# Antibody Fv mutations against the Caudoviricetes terminase small subunit

Target sequence: MARRSNLQIYIDNVAIAAKRKLTAAEKAKLVKAYNAGDGRVSADTASEIIHKGKPSVGQRAAYDDLNKQAQKQSSEELVDSRSTLYGTFCGRADLTVDLMERLQKHPKWPAIPSWGKWALTMLVEKIGRIVEGDPSYDDNWKDIGGYAELARRNSVGEKA

Starting Fv: VH: QVQLQESGPGLVKPSQTLSLSCTVSGGSYNRPFIHWSWIRQYPGKGLEWIGYIRVSGKTKYNPSLKSRITISQHTSENQFSLKLNSVTVADTAVYYCARMDNFPFSPWAFDIWGQGTMVTVSS VL: QSVLTQPPSASGSPGQSVTISCTGTSSDIGSYHYFSWYQHHPGKAPKLIISENSKRPSGVPDRFSGSKSGNTASLTVSGLQAEDEAEYYCSSADDDYVLVFGGGTKLTVL

Predicted starting complex, target first:
Amino acid sequence: MARRSNLQIYIDNVAIAAKRKLTAAEKAKLVKAYNAGDGRVSADTASEIIHKGKPSVGQRAAYDDLNKQAQKQSSEELVDSRSTLYGTFCGRADLTVDLMERLQKHPKWPAIPSWGKWALTMLVEKIGRIVEGDPSYDDNWKDIGGYAELARRNSVGEKA
Amino acid sequence: QVQLQESGPGLVKPSQTLSLSCTVSGGSYNRPFIHWSWIRQYPGKGLEWIGYIRVSGKTKYNPSLKSRITISQHTSENQFSLKLNSVTVADTAVYYCARMDNFPFSPWAFDIWGQGTMVTVSS
Amino acid sequence: QSVLTQPPSASGSPGQSVTISCTGTSSDIGSYHYFSWYQHHPGKAPKLIISENSKRPSGVPDRFSGSKSGNTASLTVSGLQAEDEAEYYCSSADDDYVLVFGGGTKLTVL
Repeated sequence: MARRSNLQIYIDNVAIAAKRKLTAAEKAKLVKAYNAGDGRVSADTASEIIHKGKPSVGQRAAYDDLNKQAQKQSSEELVDSRSTLYGTFCGRADLTVDLMERLQKHPKWPAIPSWGKWALTMLVEKIGRIVEGDPSYDDNWKDIGGYAELARRNSVGEKA
Repeated sequence: QVQLQESGPGLVKPSQTLSLSCTVSGGSYNRPFIHWSWIRQYPGKGLEWIGYIRVSGKTKYNPSLKSRITISQHTSENQFSLKLNSVTVADTAVYYCARMDNFPFSPWAFDIWGQGTMVTVSS
Repeated sequence: QSVLTQPPSASGSPGQSVTISCTGTSSDIGSYHYFSWYQHHPGKAPKLIISENSKRPSGVPDRFSGSKSGNTASLTVSGLQAEDEAEYYCSSADDDYVLVFGGGTKLTVL
């Protein structure tokens, strides 16, 4: 099943926030703004394209963080697609959640920087996929290496 | 935007079973870190956590209510439900459904709430 | 069983700051590690305003701030406005992953 790109999800979410179908011209302008802003489009820019003016307070709230919503929704669609590949959803999900709850119970967890919490969470998720899925599946092991390296770079202030 | 909406009868007689449902819209229901939760409040009093269910079916209940609670779900309908047995007037409250997403946001926090539904237990 | 204790009321004038405390009982060091705060206007859904002791969700004004020292969490509302008049609840999970709420603090803006 093909998944939508972050750009396509962003465009779909703008249409939802505008509560109407977007024209081809509006989509083209949003695509151009999305690419020029390296995946970010401000509420002001989106409102100028869609409403020909500054957003109202309600429109600003609706348009803010749409790029982040698109990334979250894309990750959710990917998780659904991959769970048929890596094992039973119920078993893997419970192990991952239980391990995370144990980590989050630790009194020092709140003080871990956000990059560390994110990386540790991704590592635990991959552990769940390996234990309850196919441990020979290379991408889970590659992902562990990638998340560990990103965390290492953040720990010393190194840029990617 | 994820939205939650409670539904069910507003009036229940003592000793009967209170049944509520919560419909989730505007987002994915089937995320394993989400704990779909029930919380209640007496008028003029504080909030009380009732319990949660994860998409796997795993539940956790407030020990003070545990013997009377059943939380279940209909994942194909993006719904979860609360049954509270043997109600008394002490169970009169506003009942909320809520989302607790322990990944990647705000662990141990209810970030999205329904509007609540008033349930009165009276003879 | 663990209890989160809040003052029943607090008040301040417009433009002032008010701090609301939330103290957990502990049989061990630091039984409560994650505090969240909810703003509740009558007739509306509660709204998460602070998570992980001090984080503000998107859309929450920066005049709301949270902190934690030991088993005591604090919510500070600076630059008080009339709409800040509400009930405020703290919440945390105990050592058995039971979610608990404080008794609530009624904030009055004078």

All structures and outcomes here were computed, and none was measured in the lab.

## The heavy-chain CDR-H3 loop

Heavy-chain Phe105→Leu (numbered sequentially along each chain) was predicted to be neutral. The phenylalanine had no consistent contact with the target, whereas the leucine rested against target Ser114 and Lys117. The added contact brought no evident advantage, so the starting Fv remained the working design.

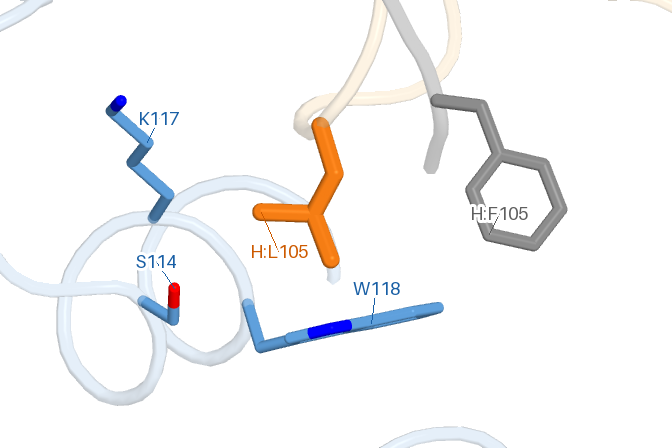
Heavy-chain Phe105→Leu, with the old side chain in gray, the new one in orange, and target Ser114, Lys117 and Trp118 in blue. Dashes in these pictures mark polar contacts in a single prediction; the description keeps to bonds found in a majority of the models.

## CDR-H2 and the acidic helix face

Heavy-chain Arg54→Leu was predicted to weaken binding. The arginine formed salt bridges with target Asp94, Asp98 and Glu101, which line one face of a helix, and lay against target Val97. Leucine could in principle suit the valine but offers the carboxylates nothing. The mutant could not be placed reliably on the target and was dropped.

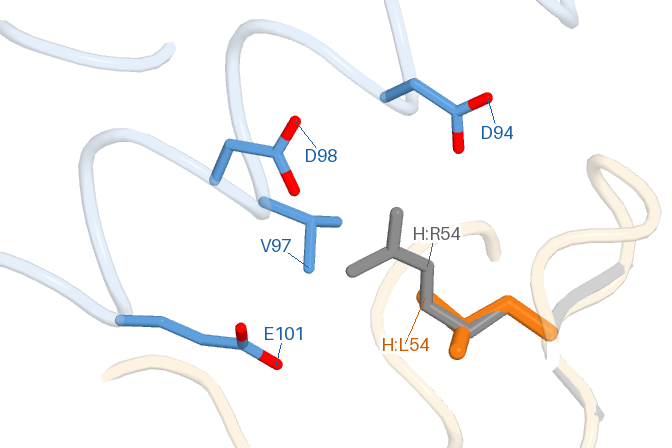
Heavy-chain Arg54→Leu with target Asp94, Val97, Asp98 and Glu101.

Heavy-chain Arg54→Glu also ranked lower, and its binding geometry was likewise uncertain. Glutamate would bring a negative charge into the acidic cluster that arginine had complemented. Since an uncharged replacement had lost ground too, the missing salt bridges are the likeliest shared cause. Arg54 stayed.

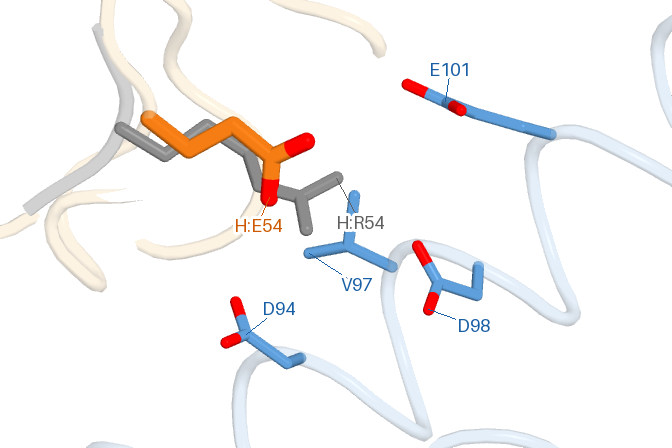
Heavy-chain Arg54→Glu with target Asp94, Val97, Asp98 and Glu101.

## Polar positions in CDR-H1 and CDR-H3

Heavy-chain Arg31→Asn, in CDR-H1, ranked about level with the working design and was not adopted. This arginine had no lasting contact with the target, which may explain why its charge was dispensable. The mutant yielded no trustworthy pose, so the asparagine's role could not be described.

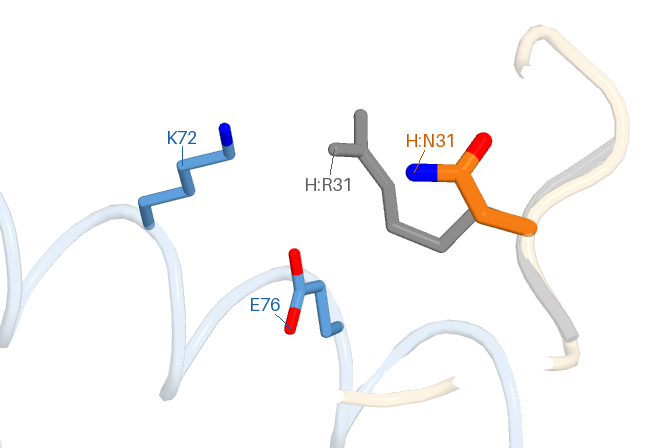
Heavy-chain Arg31→Asn with target Lys72 and Glu76.

In CDR-H3, heavy-chain Asn102→Asp was predicted to be deleterious. The asparagine made a backbone hydrogen bond to target Gln104. Aspartate has nearly the same shape but is negatively charged, so repulsion from nearby target Glu101 is a plausible cause, although there was no dependable model of the mutant complex to check this against. The mutation was discarded.

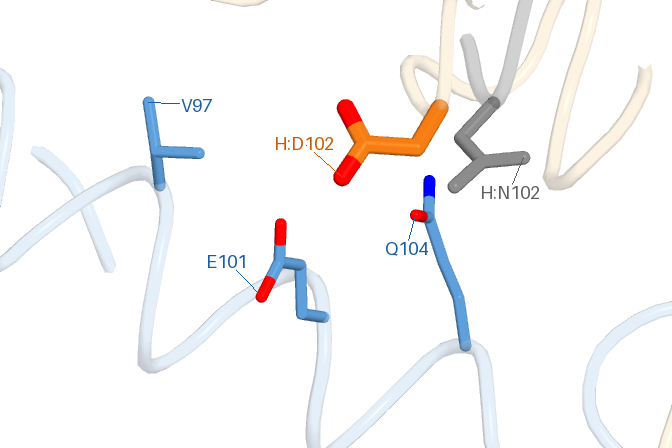
Heavy-chain Asn102→Asp with target Val97, Glu101 and Gln104.

## The light-chain loops around target Lys105

The light-chain His33→Phe mutant was predicted to bind better. In CDR-L1, the histidine had leaned on target Pro107, while the phenylalanine settled against target Lys105. The Fv shifted on the target, and heavy-chain Trp108 gained a hydrogen bond to target Gln104. A nonpolar ring suits the hydrocarbon stem of a lysine, though the benefit may also have come from the wider rearrangement. This mutant became the working design.

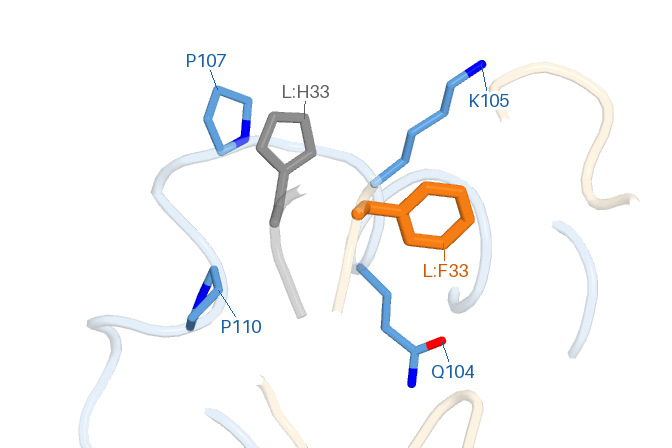
Light-chain His33→Phe with target Gln104, Lys105, Pro107 and Pro110.

Light-chain Tyr97→Gln, in CDR-L3, was predicted to weaken binding. The tyrosine lay against target Glu101 and Lys105, which the glutamine only grazed. Packing also disappeared between heavy-chain Lys58 and target Asp94, and between light-chain Asp95 and target Lys105. The broad ring probably supplied a surface that a slimmer, flexible side chain could not, and Tyr97 was retained.

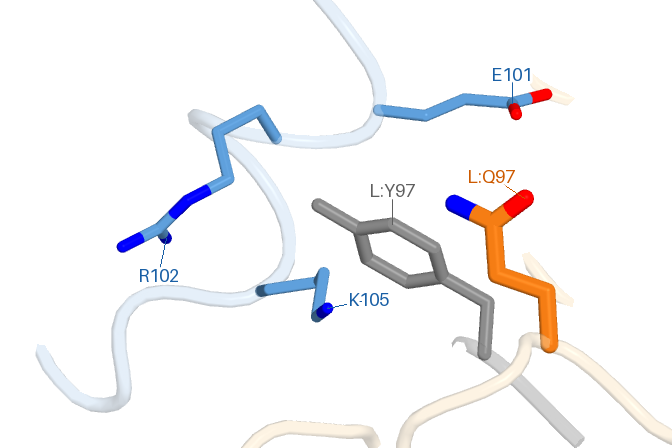
Light-chain Tyr97→Gln with target Glu101, Arg102 and Lys105.

Light-chain Phe33→Asp ranked lower than the working design. An acid might seem a natural partner for target Lys105, against which the phenylalanine rested, but no well-defined complex emerged. This suggests that covering the lysine with a ring mattered more here than offering it an opposite charge. The phenylalanine stayed.

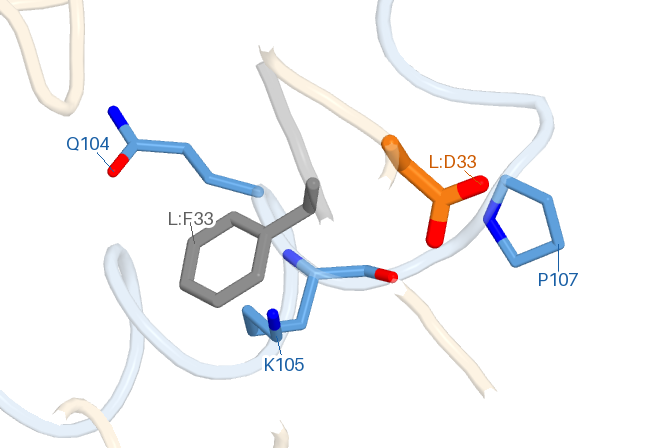
Light-chain Phe33→Asp with target Gln104, Lys105 and Pro107.

## CDR-H3 beside target Glu101

Heavy-chain Asn102→Leu was predicted to strengthen binding. Leucine preserved the backbone hydrogen bond to target Gln104 and added packing against target Glu101, and the pose moved. A backbone bond does not require a polar side chain. Taken with the aspartate result, this suggests that the position favored an uncharged, hydrophobic group able to lie along the glutamate's methylenes. The mutation joined light-chain Phe33 in the working design.

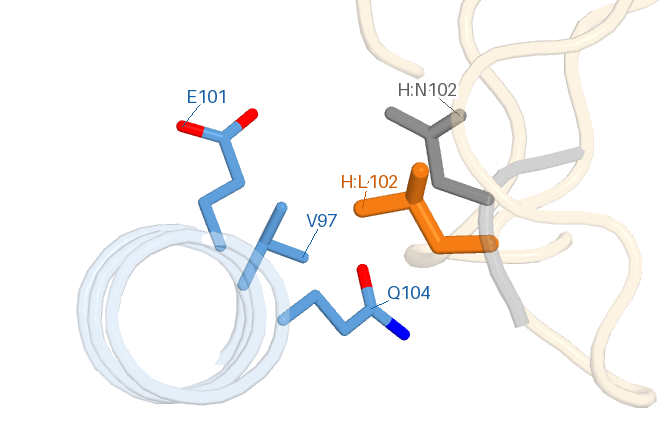
Heavy-chain Asn102→Leu with target Val97, Glu101 and Gln104.

## The CDR-L1 loop

The light-chain Ser31→Arg mutant was predicted to bind worse and was set aside. Neither serine nor arginine engaged the target consistently. The only contact change was a new hydrogen bond from heavy-chain Tyr52 to target Glu101, which does not explain the decline.

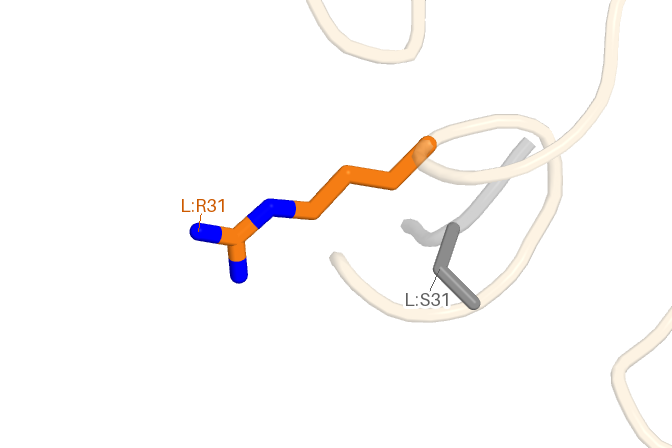
Light-chain Ser31→Arg, with no target residue near enough to be drawn.

## The heavy-chain loop prolines

Heavy-chain Pro104→Ser, in CDR-H3, was predicted to be deleterious. In the working design the proline sat against target Trp118, while the serine made no persistent contact. Proline rings pack well on aromatic faces and also restrict a loop's backbone, so either property may have been missed. Pro104 was kept.

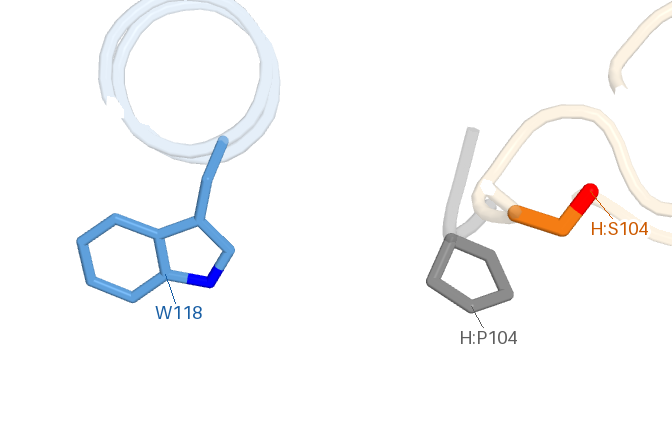
Heavy-chain Pro104→Ser with target Trp118.

Heavy-chain Pro32→Ile, in CDR-H1, was predicted to be beneficial. This proline only brushed target Ala93 and Val97. Isoleucine fitted against target Ala93 and Thr96, and heavy-chain Ser56 picked up contact with target Gly91. The larger, branched side chain probably filled space on the helix surface that proline had left open. Ile32 was carried into the working design.

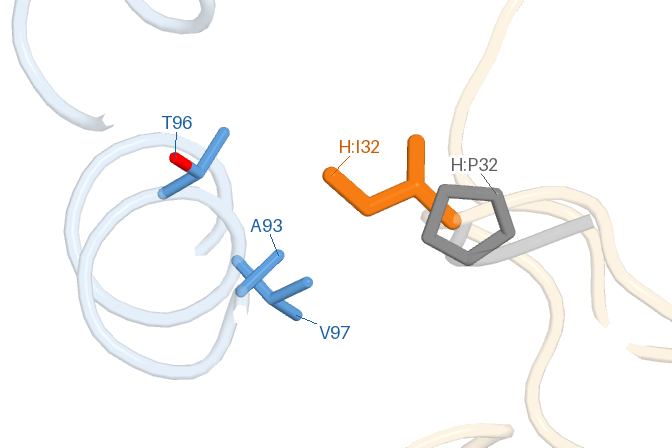
Heavy-chain Pro32→Ile with target Ala93, Thr96 and Val97.

## Light-chain positions 33 and 31

Light-chain Phe33→His, a return to the starting residue, ranked lower. By this stage the phenylalanine covered target Gln104 as well as Lys105. Histidine went back to target Pro107 and the pose shifted, with heavy-chain Ile32 newly touching target Phe89. The preference for phenylalanine therefore held alongside the heavy-chain mutations, and the working design was unchanged.

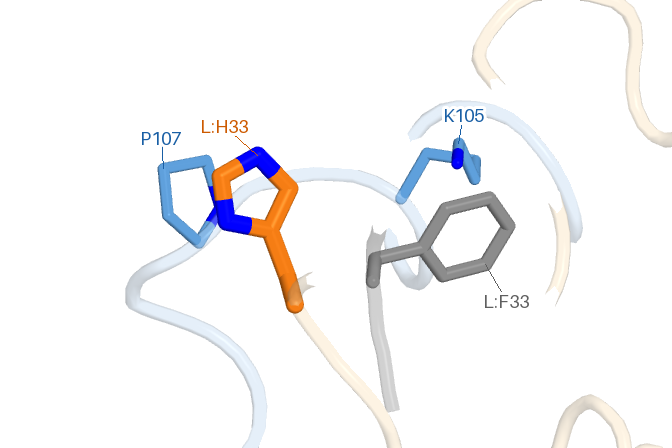
Light-chain Phe33→His with target Lys105 and Pro107.

Light-chain Ser31→Arg, now made with heavy-chain Ile32 in place, was again predicted to weaken binding. Neither residue held a contact with the target, but packing was lost elsewhere: heavy-chain Ser56 against target Gly91, and light-chain Phe33 and Tyr34 against target Gln104. The bulky, charged side chain may have acted indirectly, but these losses were absent from the earlier Arg31 mutant, so a common cause remained unclear. Ser31 was retained.

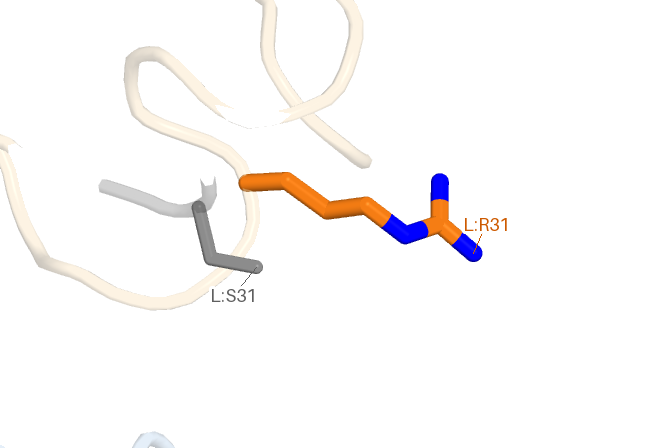
Light-chain Ser31→Arg, with no target residue within drawing range.

## The whole interface

The best design carried heavy-chain Pro32→Ile + heavy-chain Asn102→Leu + light-chain His33→Phe. It ranked far higher than the starting Fv, and its interface was predicted with moderate confidence.

Final Fv: VH: QVQLQESGPGLVKPSQTLSLSCTVSGGSYNRIFIHWSWIRQYPGKGLEWIGYIRVSGKTKYNPSLKSRITISQHTSENQFSLKLNSVTVADTAVYYCARMDLFPFSPWAFDIWGQGTMVTVSS VL: QSVLTQPPSASGSPGQSVTISCTGTSSDIGSYFYFSWYQHHPGKAPKLIISENSKRPSGVPDRFSGSKSGNTASLTVSGLQAEDEAEYYCSSADDDYVLVFGGGTKLTVL

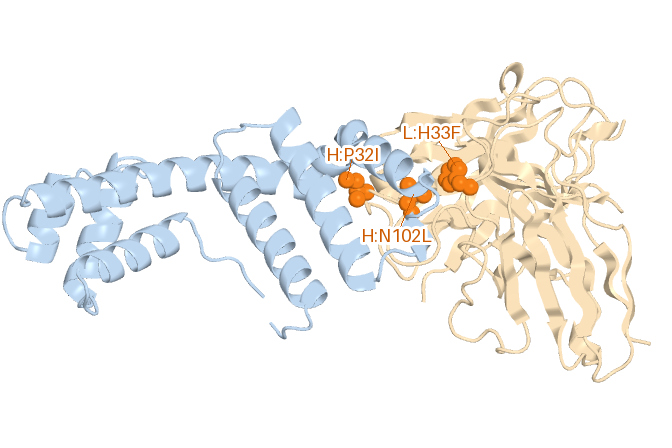
The final complex, with the target in pale blue, the Fv in pale orange and the side chains that differ from the start as orange spheres.

## What this target wants from a binder

The predictions favored positive charge facing the target's acidic helix. Heavy-chain Arg54 paired with target Asp94, Asp98 and Glu101, and neither leucine nor glutamate could stand in for it. Heavy-chain Lys58, Ser56 and His35 added polar contacts to the same patch, though they were never mutated.

Around that patch, the predictions favored hydrophobic or aromatic side chains. On the heavy chain, these were isoleucine at 32 against target Ala93 and Thr96, leucine at 102 against target Glu101, and proline at 104 against target Trp118. On the light chain, they were phenylalanine at 33 over target Gln104 and Lys105, and tyrosine at 97 over target Glu101 and Lys105. Even charged target residues thus served as packing surfaces. Heavy-chain Phe33, Phe103 and Trp108 and light-chain Tyr34 supplied further aromatic contacts whose importance went untested.

The predictions disfavored acids at heavy-chain 54 or 102 and at light-chain 33, as well as histidine at that light-chain position. They also argued against trading the rings of heavy-chain Pro104 or light-chain Tyr97 for smaller polar groups, and against arginine at light-chain 31, even though it had no consistent contact with the target.